The target is coenzyme PQQ synthesis protein D (PqqD) from Couchioplanes caeruleus: MYPTSVPTALLDVRVRRIGGDFLLSRADRSYSLSDSAAFIWQQIDGRRDATEIAHRLAAEYEVATDAALADTLGVLHELTGLGLLGHAETQTGTGA

The starting antibody Fv, numbered sequentially along each chain, with H: and L: marking heavy and light residues and target residues left unprefixed: VH: QVQLQQSGAEVKKPGESLKISCKGSGYNFTKHSIGWVRQMPGKGLEWMGIIYPKRSETRYSPSFQGQVTISADKSISTAYMQWSSLKASDTAMYYCARGGPPMGVSLEARFQVRLDIWGQGTMVTVSS VL: DIQMTQSPSTLSASVGDRVTITCRASQSISNYLAWYQQKPGKAPKLLIYQASTLQSGVPSRFSGSESGTEFTLTISSLQPDDFATYYCQQYYSLPWTFGQGTKLEIK

This is the structural model for those sequences.
Amino acid sequence: MYPTSVPTALLDVRVRRIGGDFLLSRADRSYSLSDSAAFIWQQIDGRRDATEIAHRLAAEYEVATDAALADTLGVLHELTGLGLLGHAETQTGTGA
Amino acid sequence: QVQLQQSGAEVKKPGESLKISCKGSGYNFTKHSIGWVRQMPGKGLEWMGIIYPKRSETRYSPSFQGQVTISADKSISTAYMQWSSLKASDTAMYYCARGGPPMGVSLEARFQVRLDIWGQGTMVTVSS
Amino acid sequence: DIQMTQSPSTLSASVGDRVTITCRASQSISNYLAWYQQKPGKAPKLLIYQASTLQSGVPSRFSGSESGTEFTLTISSLQPDDFATYYCQQYYSLPWTFGQGTKLEIK
């Protein structure tokens, strides 16, 4: 993930809320998200890049924007490794 | 401005109780954990425990389990550390520090946090 | 428990020097490693987290790196403001643990 990457949720990921907890599931796997990871997931719309998501995290958590960018890239990287995000950055590169 | 303001220095005798405070301002107190760190005179830093106020979740270092109580009052954005019976060996500087957002995705990683903002410290002196 | 072994315990250096402080974890901690600076009578200050990410407002002469379980803090050109004690800390698993500290002194 790069600051200009545009994450996209895979279509077969299901989102559930149970009490205050945020769950993502795909196939046989379910993941209870941390509050910050849930917030980042909710910013993913297939149009916002990681930098814009990070600005939203910075405002929500009152952290510096460079810290929020690092945190956002880390979360997006992990979500990609879990098989929950698509490859949006290649589409952005070809549009230039 | 994100700040943690700790209560003032304390001078106590062995066997006395003590409760010190750490008040957060400039941010949403419930979105961040608060860690507690001890520094004995001339010594390094020791993690004592951490609280996540939103869920009232607390974890202690094994070295401090049963020796202190960590708590929080969300309505006044304040975390506390409390001793029921102080010892001379409790003489130290005590810091509170705010946990940054968790770097891990899973709820189980919620305590994988850096300590990004520190209070000024509370000096506790316990002597006869 | 994950032990953090920090070296050297004391380091003497001059303004303008390049200095390196090392911290070794007793097991894998991924990149969940922070560096703190502490001046006498003051609270610690976060310099670096995730092994190599610079905290906002920290001068770029500070950098961090990792190789396996060995982590380094480097100051590329030492300034008068940099004489302090430095601690590494792992936050991969509870209990969180600190290195014993490195006192950086003026030569």

All structures and binding effects here are computed rather than measured, and may be mistaken.

H:Lys31 lies against Glu60 and Tyr61, forming a salt bridge with the glutamate, while H:Phe111 has no lasting target contact. Can you tell me if H:K31R with H:F111Y compromises binding? It doesn't; predicted binding strengthens, and this becomes the incumbent, the design on which further changes are made. H:Arg31 keeps those contacts and also bridges to Asp35, which H:Tyr52 and H:Arg55 release. H:Tyr111 stays unengaged, so arginine's reach is the likelier explanation, though the changes are not tested separately.

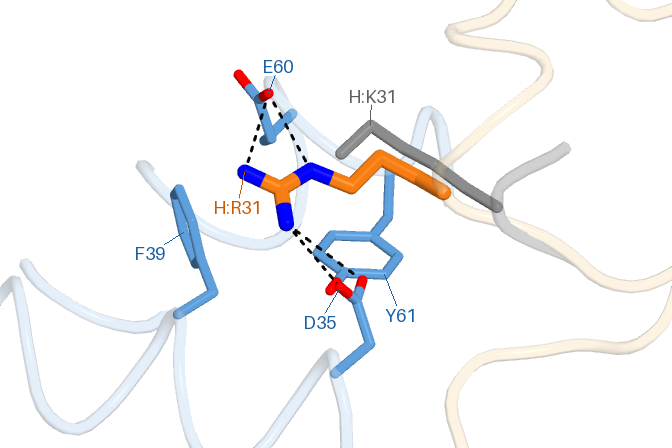
H:K31R beside Asp35, Glu60 and Tyr61, with the old side chain gray, the new one orange and target residues blue. Each close-up shows one of several predicted models, with close polar atoms joined by dashes; the text goes by what most predictions agree on, which may be fewer bonds.

In the CDR-H3 loop, H:Met103 rests on Asp71. Is H:M103F likely to harm binding? No, it is predicted to help, and it joins the incumbent. The ring settles against Gly74, while H:Pro101 and H:Pro102 give up some contacts. A rigid aromatic group may cover this helical surface better, but the contacts alone hardly explain the gain.

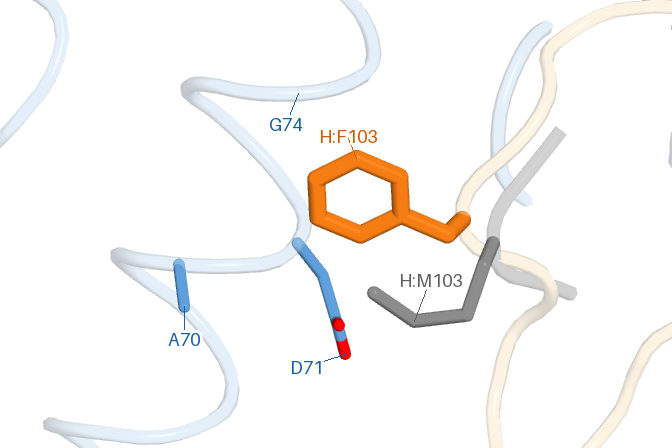
H:M103F near Ala70, Asp71 and Gly74.

H:Arg31 pairs with Asp35 and Glu60 and hydrogen-bonds to Tyr61; the framework residue L:Tyr49 just grazes Ala67. How does binding shift, if at all, with H:R31P and L:Y49E? The prediction shifts far downward. Proline retains only packing against Tyr61, and L:Glu49 finds no regular partner. Removing a positive charge between acidic residues probably hurts, although proline's backbone constraint or the added glutamate could contribute.

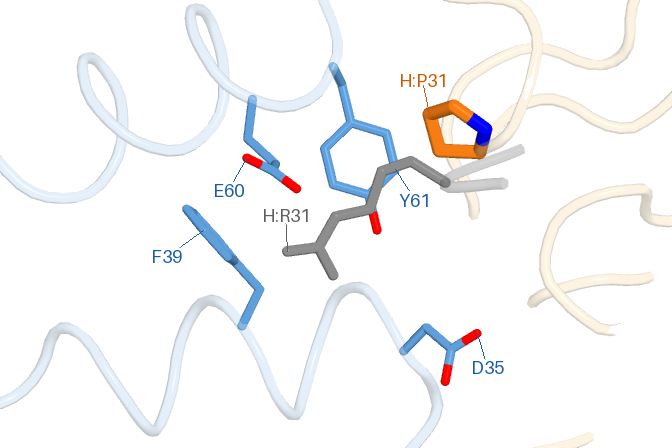
H:R31P with Asp35, Glu60 and Tyr61.

In CDR-H3, H:Gly104 brushes Ser34 and Glu78, and H:Asp116 brushes Val63. What, is the predicted effect of H:G104K with H:D116I? Negative, and strongly so. The complex cannot be modelled reliably, leaving no new contacts to read. There may be no room for a side chain at H:104, but this round cannot separate that from the loss of the aspartate.

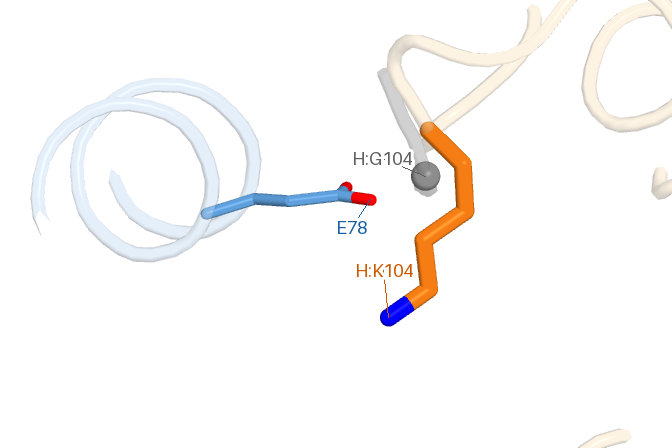
H:G104K beside Glu78.

Now take H:Y27V, H:R31K, H:E108R and H:R114V. H:Tyr27 leans on Glu62, H:Arg31 spans Asp35 and Glu60, H:Glu108 has no stable partner on the target, and H:Arg114 pairs with Asp71. Do these changes reduce affinity? Yes, computed affinity falls sharply. H:Val27 scarcely reaches Glu62, H:Lys31 keeps Glu60 but not Asp35, and neither H:Arg108 nor H:Val114 engages. H:Val105 also loses its backbone hydrogen bond with Ser34. The cost plausibly reflects these losses together.

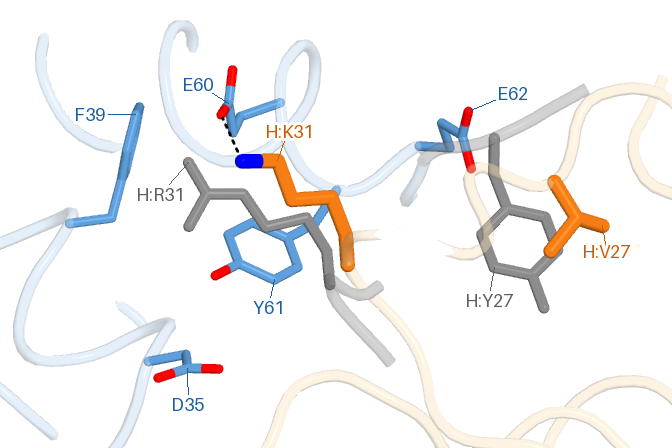
H:R31K and H:Y27V with Asp35, Glu60, Tyr61 and Glu62.

H:Asn28, in CDR-H1, hydrogen-bonds to Glu60. Would you say H:N28E compromises binding? Yes, predicted binding is weaker, and the incumbent stays. The hydrogen bond disappears, leaving only a glancing contact. Asparagine's amide can donate a hydrogen bond to a carboxylate, whereas a charged glutamate cannot and is probably repelled.

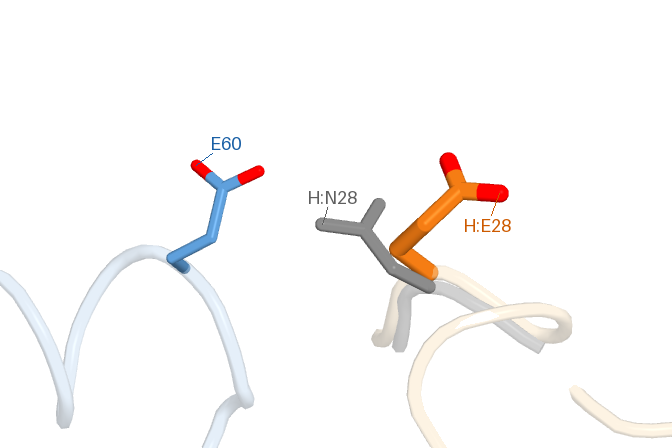
H:N28E next to Glu60.

Return to H:Arg31, with its salt bridges to Asp35 and Glu60 and its hold on Tyr61. Which way, if any, does binding move with H:R31Y alone? Steeply downward, in the prediction. Tyrosine still lies against Glu60 and Tyr61 and even hydrogen-bonds to Glu60, but the salt bridges are gone. CDR-H2 picks up contacts with Asp35 without making up the difference. This isolated change suggests that packing and hydrogen bonding cannot replace positive charge here.

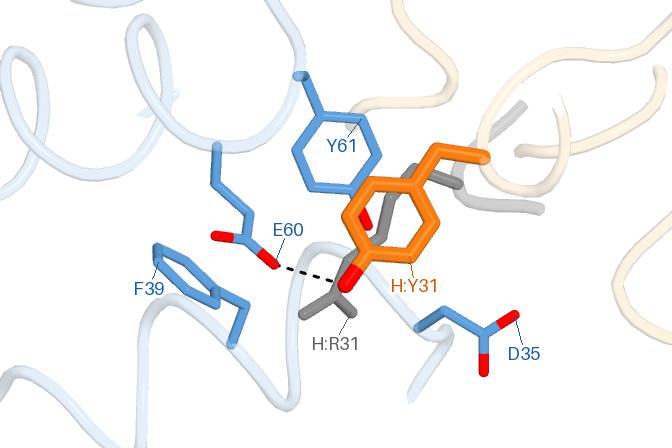
H:R31Y among Asp35, Phe39, Glu60 and Tyr61.

Consider H:R31K, H:H32F, H:V105L and H:S106T. Beside the bridging H:Arg31, H:His32 touches Tyr61 and hydrogen-bonds to its backbone. H:Val105 nestles among Leu33, Ala37, Val75, Glu78 and Leu79, while H:Ser106 skims Ser32 through Ser34 and Glu78. What is the effect? Positive, by prediction, and all four changes enter the incumbent.

The binder shifts on the target. H:Leu105 sits against Leu33, Glu78 and Leu79, keeping the backbone bond to Ser34, and H:Thr106 remains peripheral. H:Phe32 rests on Tyr61, and H:Lys31 pairs with Glu60 while H:Tyr52, H:Lys54 and H:Arg55 gain contacts with Asp35. H:Phe103 now occupies a pocket lined by Ser36, Leu57, Tyr61, Val63, Ala68 and Asp71. The gain may come from this overall reseating, and no single change can claim it.

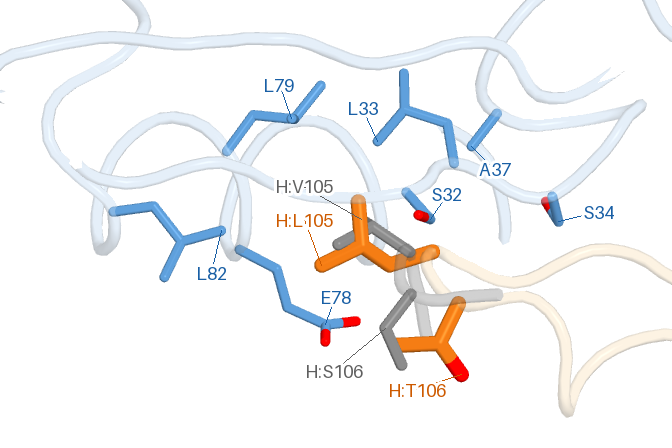
H:V105L and H:S106T with Ser32, Leu33, Ser34, Glu78 and Leu79.

With H:Lys31 bridging to Glu60 and H:Phe32 against Tyr61, do H:K31H and H:F32H reduce affinity? Yes, modelled affinity drops a long way. The histidines hydrogen-bond to the backbones of Glu60 and Tyr61, but the salt bridge vanishes and CDR-H3 loses contacts with Ala68 and Ser36. Histidine is mostly uncharged at neutral pH, which fits a need for charge at H:31, though losing the phenylalanine may also matter.

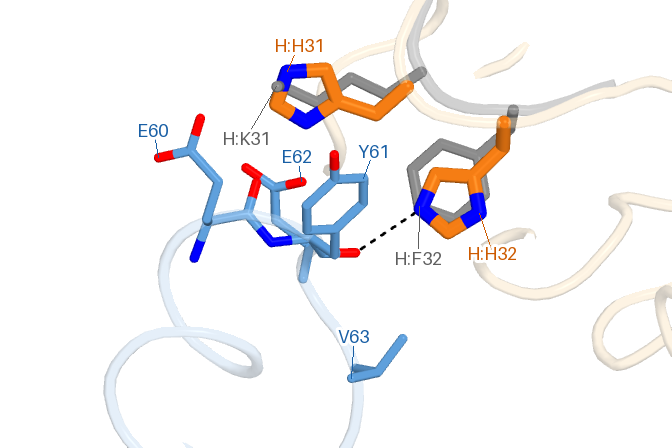
H:K31H and H:F32H along Glu60, Tyr61, Glu62 and Val63.

H:Thr106 only grazes Ser32 and Ser34, as H:Arg110 does Asp35. Is H:T106G with H:R110N likely to be harmful? Yes, binding is expected to weaken. H:Gly106 makes a backbone hydrogen bond with Ser32, and H:Asn110 meets Ser34 and bonds to the backbone of Asp35. But the binder moves, and H:Phe103 loses Tyr61 and Val63. The new polar contacts apparently do not repay the disturbed packing.

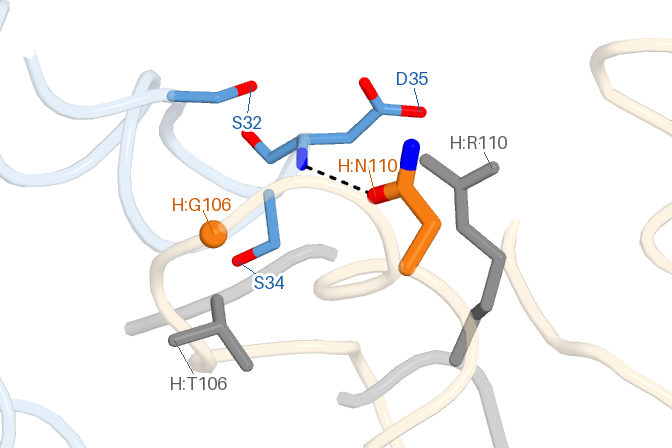
H:R110N and H:T106G near Ser32, Ser34 and Asp35.

This round combines H:N28H, H:G104N, H:L105H and H:L107Q. H:Asn28 lightly touches Glu62, the backbone of H:Gly104 bonds to Ser34 and Ser36, H:Leu105 covers Leu33, Glu78 and Leu79, and H:Leu107 rests on Ser32. Could you tell me how binding shifts? Far downward, as computed. H:His28 and H:Gln107 add contacts, but H:His105 loses both target leucines, H:Asn104 loses Ser36, and the grip on Asp35 loosens. A polar ring on a greasy patch is one plausible cause among several.

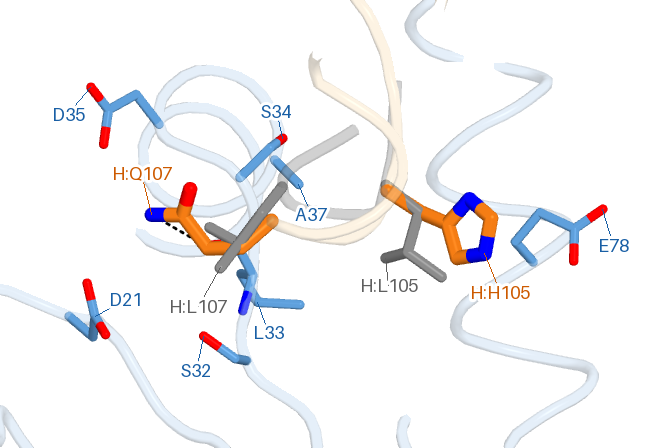
H:L105H and H:L107Q with Ser32, Leu33, Ser34 and Glu78.

In CDR-H2, H:Tyr52 hydrogen-bonds to Asp35, and H:Arg55 holds Gly20, Asp21 and Asp35. H:Phe103 fills its pocket, and H:Leu105 meets Leu33 and Leu79. What word describes the predicted effect of H:Y52L, H:R55P, H:F103L and H:L105G? Negative, by a wide margin. No trustworthy bound arrangement emerges. Stripping polar and hydrophobic anchors together probably leaves too little to position the binder.

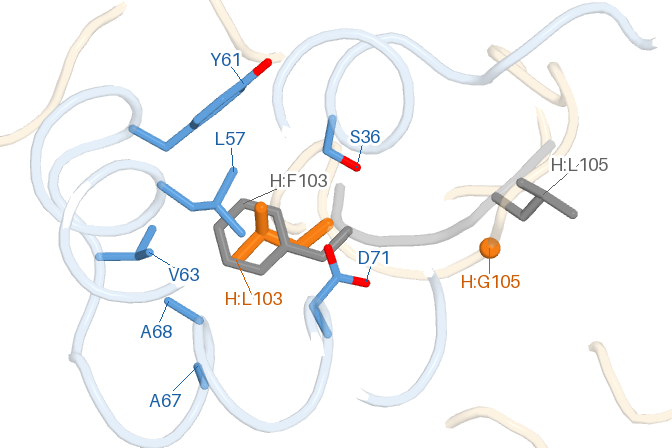
H:F103L and H:L105G with Ser36, Leu57, Tyr61, Val63, Ala68 and Asp71.

H:Phe103 touches Ser36, Leu57, Tyr61, Val63, Ala68 and Asp71. Does H:F103L by itself reduce affinity? Yes, predicted affinity decreases greatly. Leucine keeps Ser36 and Asp71 and finds Val75, but gives up the rest of the pocket as the binder repositions. Since methionine also trails phenylalanine, the size and flat shape of the ring seem to matter beyond simple hydrophobicity.

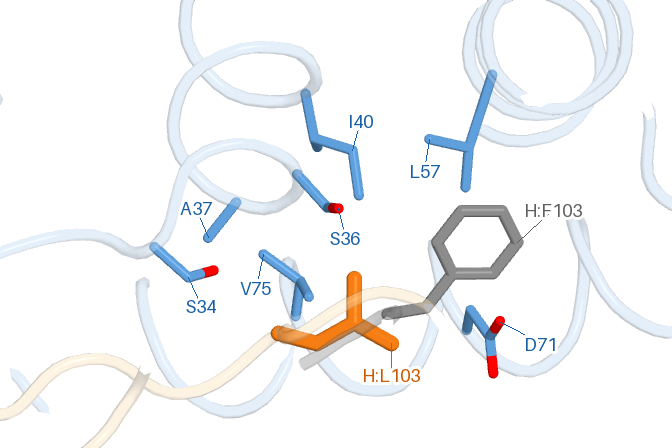
H:F103L among Ser36, Leu57, Asp71 and Val75.

H:Lys31 pairs with Glu60, H:Phe103 and H:Leu105 occupy their hydrophobic sites, and H:Arg110 skims Asp35. Tell me, do H:K31L, H:F103S, H:L105A and H:R110L compromise binding? Yes, severely in the prediction. In a shifted complex, H:Leu31 keeps only Tyr61, H:Ser103 trades the pocket for a backbone bond with Val75, H:Ala105 loses Leu33, and H:Leu110 is unengaged. Lost charge and lost bulk probably both contribute.

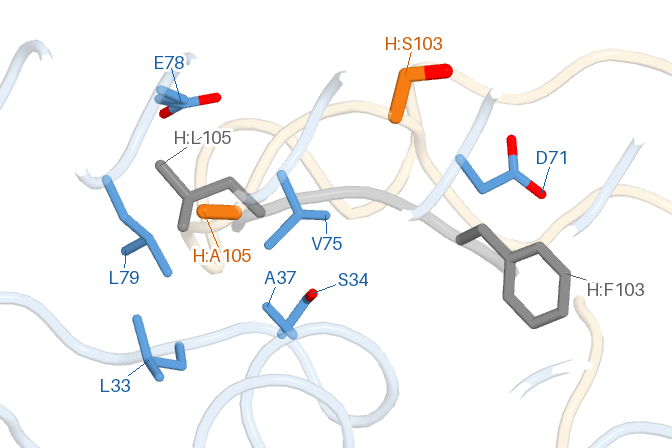
H:L105A and H:F103S near Leu33, Ser34, Val75, Glu78 and Leu79.

H:Tyr27 now just brushes Glu62, H:Arg55 bridges to Asp21 and Asp35, H:Gly104 bonds to Ser34 and Ser36, and H:Leu107 lies on Ser32. Are H:Y27D, H:R55V, H:G104R and H:L107H likely to do harm? Yes, predicted binding is much weaker. H:Asp27 and H:Val55 make no lasting contact, H:Arg104 keeps only the Ser34 bond, and H:His107 hardly reaches Ser34. The missing salt bridges are a likely cost, perhaps compounded by replacing the glycine.

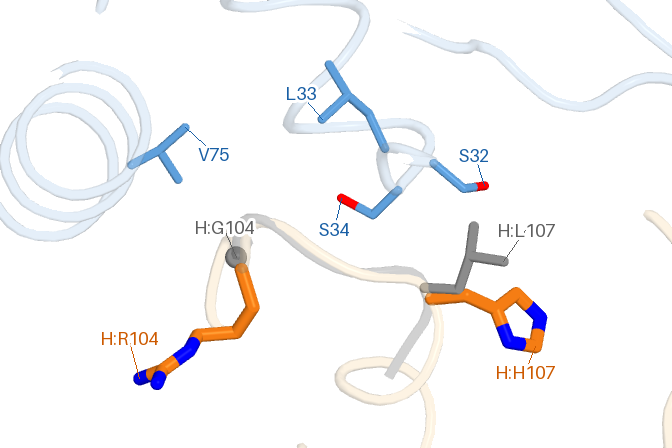
H:G104R and H:L107H with Ser32, Leu33, Ser34 and Val75.

The best design is therefore the incumbent from the eighth round, predicted to bind far better than the start, with a confidently modelled interface. It carries H:H32F, H:M103F, H:V105L, H:S106T and H:F111Y, with H:31 back to lysine: VH: QVQLQQSGAEVKKPGESLKISCKGSGYNFTKFSIGWVRQMPGKGLEWMGIIYPKRSETRYSPSFQGQVTISADKSISTAYMQWSSLKASDTAMYYCARGGPPFGLTLEARYQVRLDIWGQGTMVTVSS VL: DIQMTQSPSTLSASVGDRVTITCRASQSISNYLAWYQQKPGKAPKLLIYQASTLQSGVPSRFSGSESGTEFTLTISSLQPDDFATYYCQQYYSLPWTFGQGTKLEIK

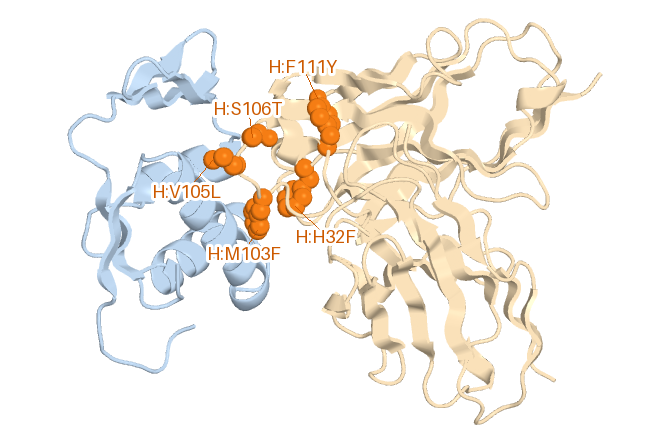
The whole final complex, with the target pale blue, the binder pale orange and side chains that differ from the start as orange spheres.

So what does this target want? The predictions favor hydrophobic anchors flanked by positive charge, all supplied by the heavy chain. Phenylalanine at H:103 suits the pocket around Leu57, Tyr61, Val63 and Ala68. An aliphatic side chain such as leucine at H:105 covers Leu33 and Leu79, while the loop's backbone, including H:Gly104, bonds to Ser34 and Ser36. Lysine or arginine at H:31 answers Glu60, H:Phe32 lies against Tyr61, and H:Tyr52, H:Lys54 and H:Arg55 surround Asp35, the arginine also reaching Asp21.

Single changes speak most directly against shrinking H:Phe103, neutralizing H:31 or placing an acid at H:28. Combined changes add less certain warnings against enlarging H:Gly104, making H:105 small or polar, and removing H:Arg55. Extra hydrogen bonds at the edge are not predicted to compensate for losing the central packing or the salt bridges.